# Design review: a minibinder against an ABM domain-containing protein

The starting design was a 64-residue, three-helix minibinder that lay against a mostly helical surface of an ABM domain-containing protein from Corallococcus.

Target sequence: MEQAARERITLVEVLERTAPFPVFTATVQAAVQRLESEGVSSLLSIQFHARPDDTEVGVVITFADSRQVMEHIRRISSWPEFKALLGVAKPVDVRVYGRLGEEAQAWLRTMNVVSKVFESPVAGFVR

Starting design: SELKIAARIAGELLENLKENQPDFYEEVVAKAEKTKKETEGLSKDEQLRKILRTIFLVIDFGID

The two are predicted to dock like this:
């Protein structure tokens, strides 16, 4: 297995949408647009999926390693676009793929939303 | 310890927020103080965990 794939951190999250669907989608789109336009390198990918008739929201987020997780949260912590997400969704569940470092583990565990950790890679690659 | 590490991270985020978004900083502090009052019956470590959880959820809630 490549070293890069071995270090990869993926968070698979479920949120509960707490605002009308159009407000939620506009808010998420603004946050994602800022991430993309600023060329944030700490984040490899982010995807939100949702339906208007369901409050369950799916999120998949990928980082190169655990240090990039912490770099990302430090970067976005003062962004109004991410503050706005608090008004439209709340975290329900996080499943972790990869081996978190000490800081990311402390941060994520403190929020008490982690249901499962899959820390031992078996196979994988990145393109 | 994990609690000590989490407290240090929260301090770093709050300091950055105070400098860059002072109105939001005051909102986070107010919510943390509310959690402190609501948790006065817990051990000091458990109270701190709840306060830190409030800070992290309000600032960042794990979706990126």
């Amino acid at each position: 297995m490549e070293q890069a794939a071995r270090e990869r951190i993926t968070l698979v999250e479920v949120l509960e949408r707490t605002a009308p669907f159009p407000v939620f989608t506009a808010t998420v789109q603004a946050a994602v647009q800022r991430l993309e336009s600023e060329g944030v390198s700490s984040l490899l990918s982010i995807q939100f999926h949702a339906r208007p008739d369901d409050t369950e929201v799916g999120v998949v987020i990928t980082f190169a390693d655990s240090r990039q997780v912490m770099e990302h949260i430090r970067r976005i912590s003062s962004w109004p676009e991410f503050k706005a997400l608090l008004g439209v969704a709340k975290p329900v569940d996080v499943r972790v793929y990869g081996r978190l470092g000490e800081e990311a583990q402390a941060w994520l565990r403190t929020m008490n939303v982690v249901s499962k950790v899959f820390e031992s890679p078996v196979a994988g690659f990145v393109r | 310890s994990e609690l000590k590490i989490a407290a240090r991270i929260a301090g770093e985020l709050l300091e950055n927020l105070k400098e860059n978004q002072p109105d939001f900083y005051e909102e986070v502090v107010a919510k943390a103080e509310k959690t402190k009052k609501e948790t006065e019956g817990l051990s000091k470590d458990e109270q701190l965990r709840k306060i830190l959880r409030t800070i992290f959820l309000v600032i960042d809630f794990g979706i990126d």

The binder's first helix rested I5 and I9 on a target patch formed by M70, E102, E103 and A106, while its E2, R8 and E12 made salt bridges to target R109, E103 and R74, respectively. The second helix set F24 against target K83 and L86, and the third gathered R53, F56 and L57 around target M111. All structures and binding changes described here were computed from modelled interfaces, not measured.

## 1. Position 64

The first variant changed D to N at position 64, the binder's terminal residue, which had touched target I61. Predicted affinity rose, making this the incumbent, the design on which further mutations were built. N64 lay against target F48. A neutral amide probably suited these nonpolar neighbours better than a charged carboxylate.

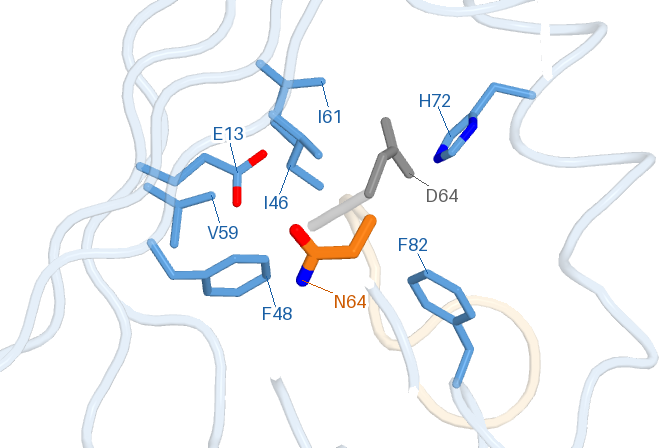
D to N at position 64, with the old side chain gray, the new one orange and target residues, including F48 and I61, blue. These views use one predicted model apiece and draw its polar contacts as dashes; the text counts only contacts that most of the models share.

## 2. Positions 8 and 20

R to Y at position 8 came with N to T at position 20. R8 had paired with target E103 while lying near the like-charged R74, and N20 had grazed target S78. The variant was predicted to bind much more weakly and was set aside. Y8 found no steady partner, and T20 remained peripheral. Losing the salt bridge may have contributed, as may the loss of binder N16's hydrogen bond to target S77.

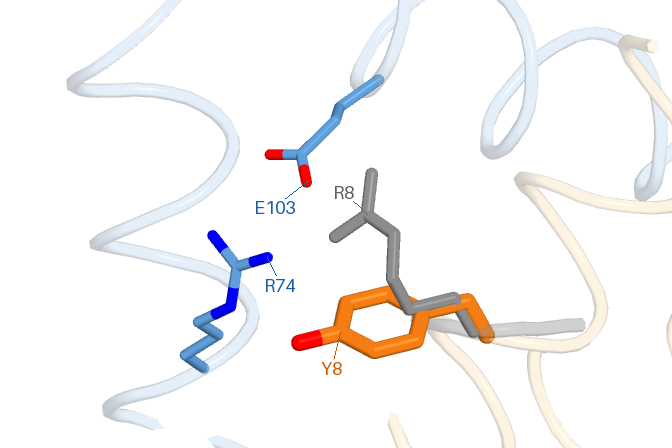
R to Y at position 8, beside target R74 and E103.

## 3. Positions 53 and 62

This variant combined R to K at position 53 with G to K at position 62. R53 had lain against target T110 and M111, hydrogen bonding to the latter's backbone, while G62 in the tail had brushed target W107 and M111. Predicted affinity fell sharply, and the incumbent stayed. The binder could not be placed reliably. Lysine may have been a poor substitute for arginine's broad hydrogen-bonding group, or may have crowded the tail.

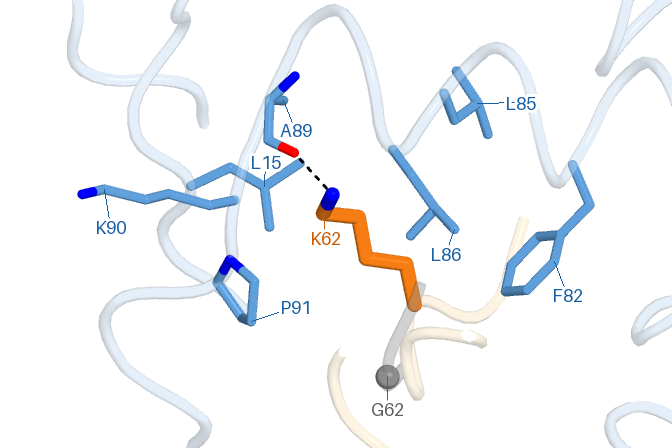
G to K at position 62, with target L15, F82, L86 and P91.

## 4. Positions 20, 57 and 62

The mutations were N to V at position 20, L to W at position 57 and G to W at position 62. L57 had rested on target M111, whereas the other two made only glancing contacts. The variant was expected to be a weaker binder and was not kept. W57 added target P91 and a hydrogen bond to the M111 backbone, and W62 reached target E13 and I76. However, binder N16 and Q21 lost their hydrogen bonds to the target, suggesting that the large rings fitted at a cost elsewhere.

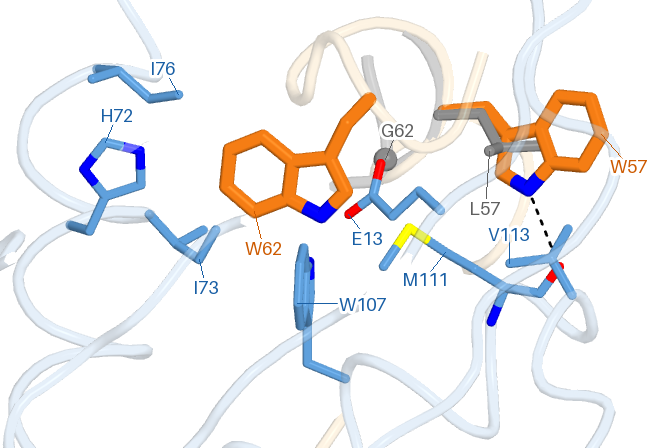
G to W at position 62 and L to W at position 57 near target E13, I76 and M111, with the old binder laid onto the new pose.

## 5. Positions 2, 56 and 57

E to N at position 2 accompanied F to Y at position 56 and L to F at position 57. E2 had paired with target R109, F56 had contacted target W107, T110 and M111, and L57 had shared M111. Predicted affinity was far lower, so the incumbent stood. N2 kept target A106 but lost the salt bridge, Y56 retained its neighbours, and F57 added target P91. The missing charge pair, a buried hydroxyl or added bulk could each have been responsible.

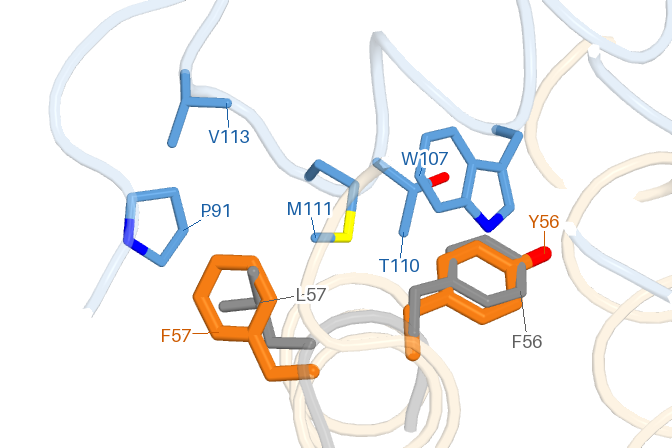
F to Y at position 56 and L to F at position 57, against target P91, W107, T110 and M111.

## 6. Positions 16 and 53

N to D at position 16 was paired with R to V at position 53. Both original residues had made hydrogen bonds, N16 to target S77 and R53 to the target's M111 backbone. The variant was predicted to bind far more weakly and was dropped. No trustworthy pose emerged, although valine's inability to make arginine's side-chain hydrogen bond offered a plausible cause.

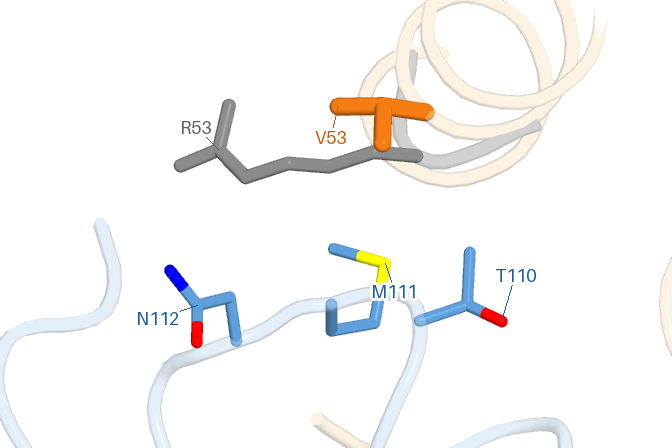
R to V at position 53, near target T110, M111 and N112.

## 7. Position 64

N to L at position 64 replaced the amide resting on target F48. Predicted affinity was essentially unchanged, and N64 was retained. L64 also touched F48, and its backbone hydrogen bonded to target H72. The similar showing of two neutral residues suggested that the earlier gain came from removing aspartate's charge.

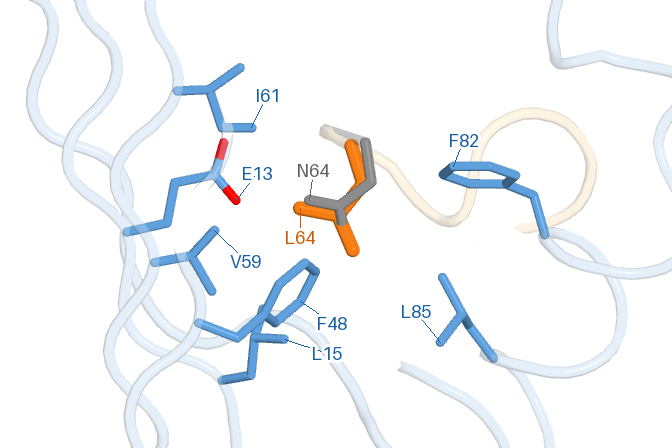
N to L at position 64, among target F48, V59 and I61.

## 8. Positions 59 and 62

This variant introduced I to Y at position 59 and G to V at position 62. I59 had leaned on target S77, while G62 had little contact. It was expected to be a much weaker binder and went no further. Y59 hydrogen bonded to the S77 backbone and V62 skimmed target F82, but binder L17 lost target S78 and binder D60 lost its hydrogen bond to target W107. The larger side chains may have shifted how the binder sat.

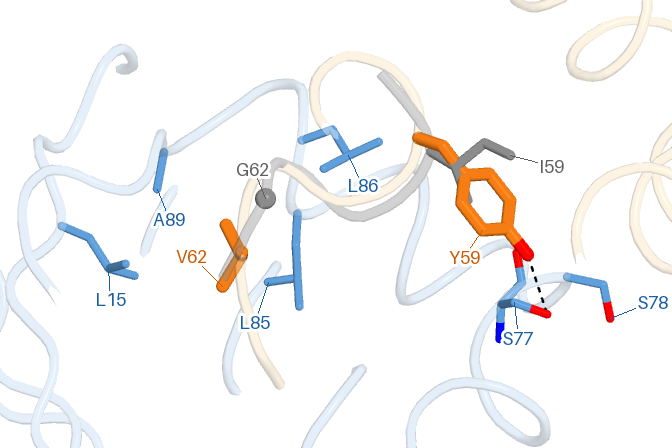
G to V at position 62 and I to Y at position 59 near target S77, S78 and L86, with the old binder laid onto the new pose.

## 9. Positions 11 and 58

G to A at position 11 came with V to H at position 58. G11 had no consistent target contact, and V58 only grazed target L86. The variant was predicted to bind more tightly and became the incumbent. Neither new residue gained contacts, so the interface gave no clear explanation. Alanine may have steadied the first helix, but its effect was not isolated.

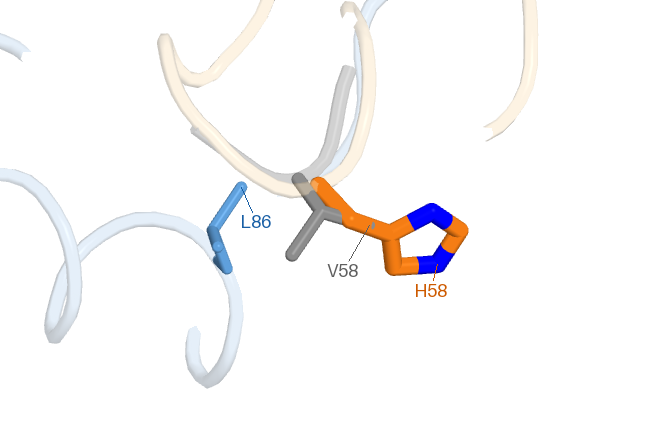
V to H at position 58, beside target L86.

## 10. Position 57

L to K at position 57 altered a third-helix residue lying on target M111. Predicted affinity fell, and leucine stayed. K57 still touched M111, but binder R53 lost its hydrogen bond to that residue's backbone, and binder R8 lost its salt bridge. A charge was probably unwelcome on this nonpolar patch.

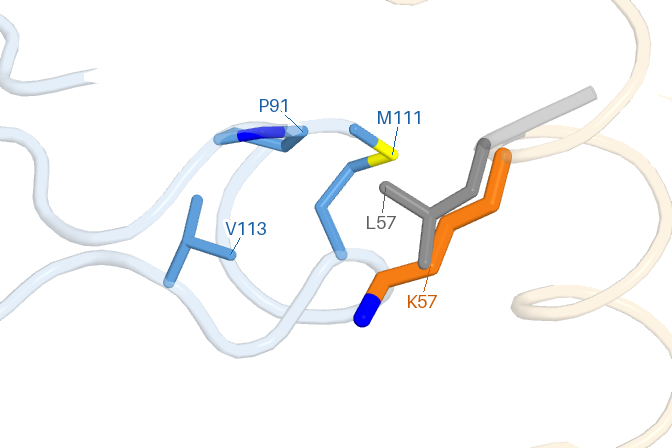
L to K at position 57, with target P91, M111 and V113.

## 11. Positions 29, 58 and 60

The mutations were V to I at position 29, H to V at position 58 and D to F at position 60. V29 had no steady target partner, H58 had brushed target L86, and D60 had touched target I73 and S77. Predicted affinity was higher, and all three entered the incumbent. F60 kept aspartate's neighbours and added target F82 and W107, while I29 and the restored V58 gained nothing. An aromatic ring filling a hydrophobic pocket seemed the likeliest cause, though this variant alone could not establish it.

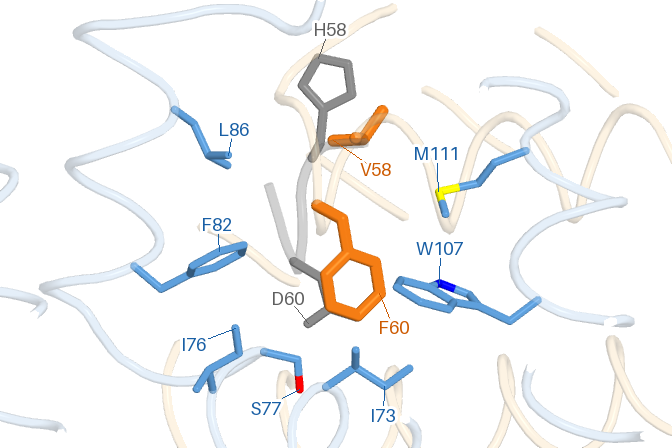
D to F at position 60 and H to V at position 58, with target I73, S77, F82, L86 and W107.

## 12. Positions 8 and 9

R to H at position 8 was combined with I to M at position 9. By now R8 only skimmed target E103, while I9 sat against target M70 and E103. The variant was predicted to bind more weakly and was discarded. H8 had no stable contact, M9 extended to target W107, and binder I59 lost target S77. Flexible methionine may have fitted less snugly than isoleucine, though histidine could also have been responsible.

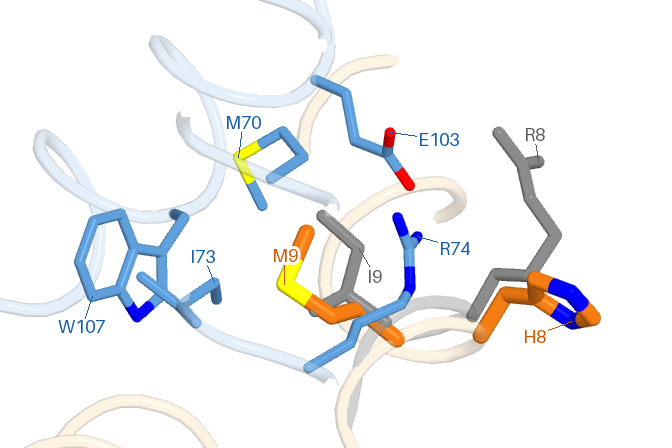
I to M at position 9 and R to H at position 8, near target M70, E103 and W107.

## 13. Position 60

F to D at position 60 removed the ring from among target I73, S77, F82 and W107. Predicted affinity was lower, so F60 remained. D60 touched I73 and hydrogen bonded to W107 but did not engage F82. This single reversal isolated phenylalanine's benefit and suggested that filling the pocket was worth more than one polar bond.

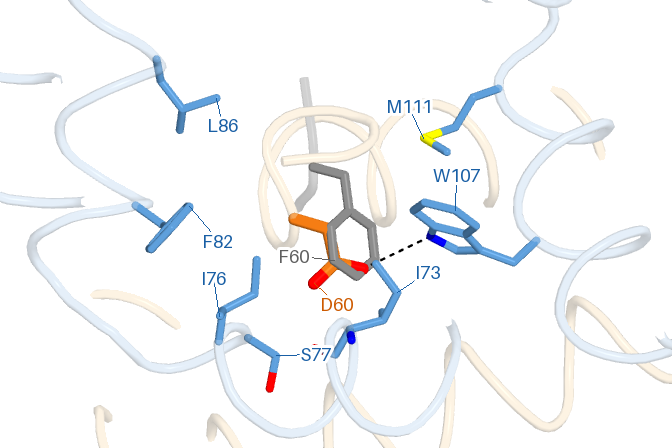
F to D at position 60, among target I73, S77, F82 and W107.

## 14. Position 16

N to D at position 16 changed a residue that now hydrogen bonded to target S78. Predicted affinity held about level, and the incumbent kept N16. D16 made the same bond, as its similar shape would allow. This tolerance pointed to the loss of R53 as the main problem in variant 6, although the background sequence differed.

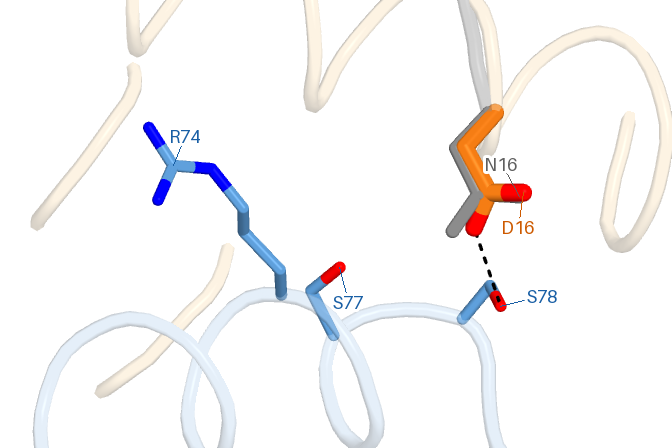
N to D at position 16, beside target R74, S77 and S78.

## 15. Positions 57 and 60

L to M at position 57 and F to K at position 60 replaced the leucine on target M111 and the ring beside target F82 and W107. The variant was expected to be a far weaker binder and was rejected. M57 kept M111 and added target P91, whereas K60 lost the pocket contacts and merely brushed target L86 and M111. The cost of burying a charge probably kept lysine out, though methionine's share was unknown.

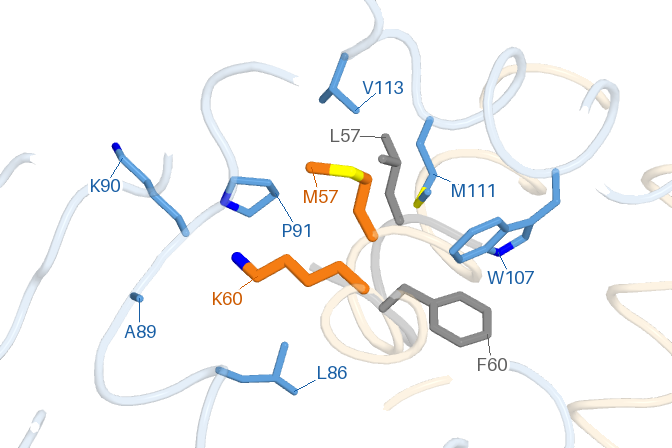
F to K at position 60 and L to M at position 57, with target L86, P91, W107 and M111.

## 16. Positions 6, 17 and 61

This variant carried A to T at position 6, L to A at position 17 and F to D at position 61. A6 had lightly touched target A106 and T110, and L17 target S77 and S78, while F61 lay on target P91, M111 and V113. Predicted affinity fell steeply, leaving the incumbent in place. The pose was too uncertain to interpret, but putting a charge on F61's nonpolar patch was a likely contributor.

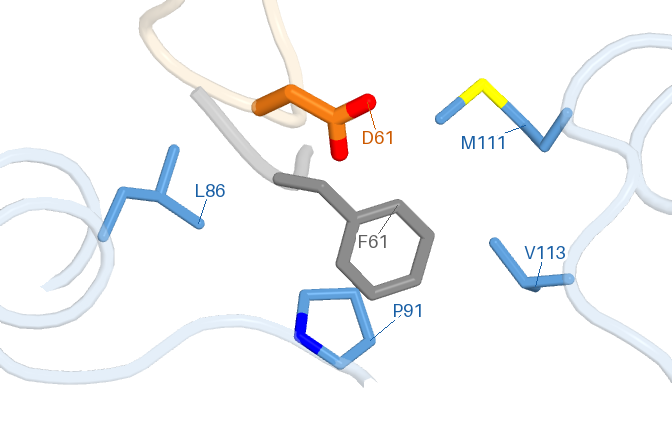
F to D at position 61, near target L86, P91, M111 and V113.

## 17. Positions 6, 12 and 56

A to E at position 6 joined E to K at position 12 and F to D at position 56. A6 had been marginal, E12 had paired with target R74, and F56 had covered target W107, T110 and M111. The variant was predicted to bind much more weakly and was not adopted. No dependable pose resulted. Repulsion between binder K12 and target R74, or the loss of aromatic packing, could have contributed.

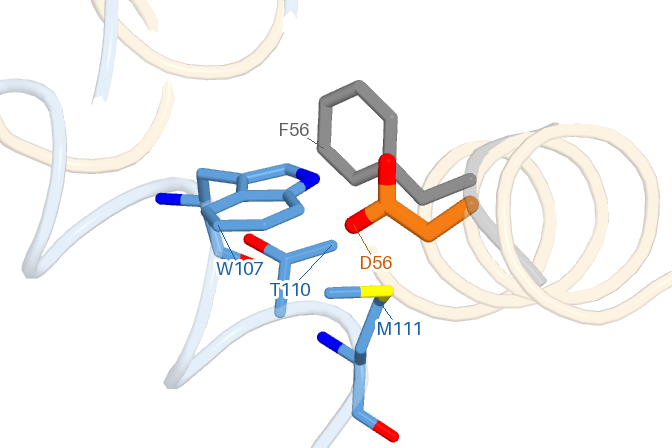
F to D at position 56 beside target W107, T110 and M111, with the variant laid onto the earlier design's pose.

## 18. Positions 12 and 16

E to V at position 12 and N to H at position 16 replaced the partners of target R74 and S78, respectively. Predicted affinity was much lower, and neither mutation was kept. V12 only grazed R74, and H16 made faint contact with target R74, S77 and S78. Losing a salt bridge and a hydrogen bond together probably loosened the first helix's hold.

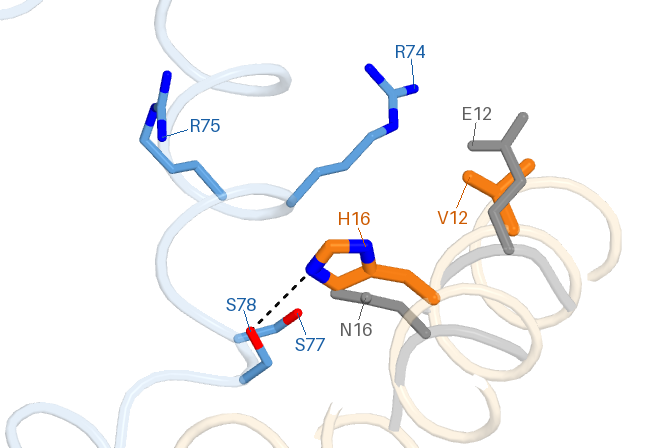
N to H at position 16 and E to V at position 12, with target R74, S77 and S78.

## 19. Positions 9, 57 and 60

I to N at position 9 came with L to W at position 57 and F to W at position 60. I9 had contacted target M70 and E103, L57 target M111, and F60 the pocket beside target F82. The variant was expected to be a much weaker binder, and the incumbent stood. Its placement was unresolved. Two tryptophans may have overfilled the interface, or asparagine may have given up useful nonpolar contact.

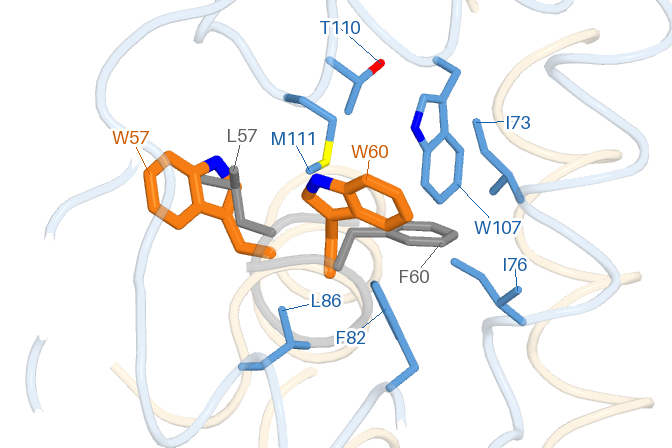
F to W at position 60 and L to W at position 57, among target I73, F82, W107 and M111.

## The final design and what the target wants

The best design overall was variant 11: SELKIAARIAAELLENLKENQPDFYEEVIAKAEKTKKETEGLSKDEQLRKILRTIFLVIFFGIN

It was predicted to bind far more tightly than the starting design, with a confidently modelled interface. It retained G to A at position 11, V to I at position 29, D to F at position 60 and D to N at position 64. Only the last two were tested in isolation.

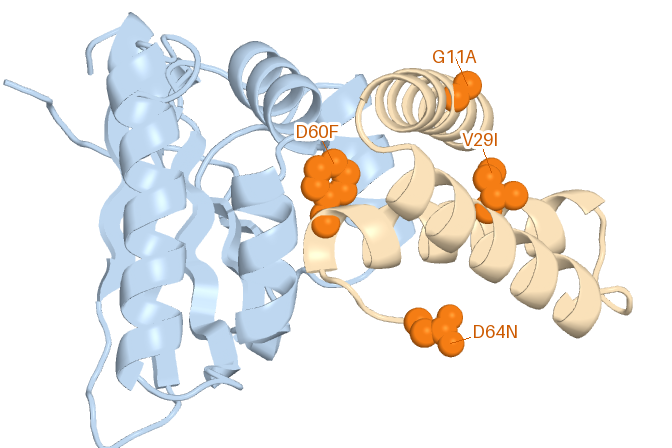
The whole final complex, with the target pale blue, the binder pale orange and side chains that differ from the start as orange spheres.

The predictions favored a hydrophobic face on the binder's third helix: F60 among target I73, F82 and W107, with F56, L57 and F61 surrounding target M111. They also favored keeping R53, which hydrogen bonded to the M111 backbone, and a neutral side chain at position 64.

Along the first helix, the favored design kept nonpolar I5 and I9, acidic E2 and E12 opposite target R109 and R74, and a small hydrogen-bonding residue at position 16, where N and D served about equally. Binder Q21 and F24 extended the interface to target S78, K83 and L86 but, like I5, were never varied.

The clearest things to avoid were lysine at position 57 and aspartate at positions 60 and 64. Evidence from combined mutations also argued against replacing R8, R53 or G62, placing aromatic rings at position 57, or putting charges at positions 56 and 61. Extra contacts from larger residues often came with lower predicted affinity when existing interactions were lost.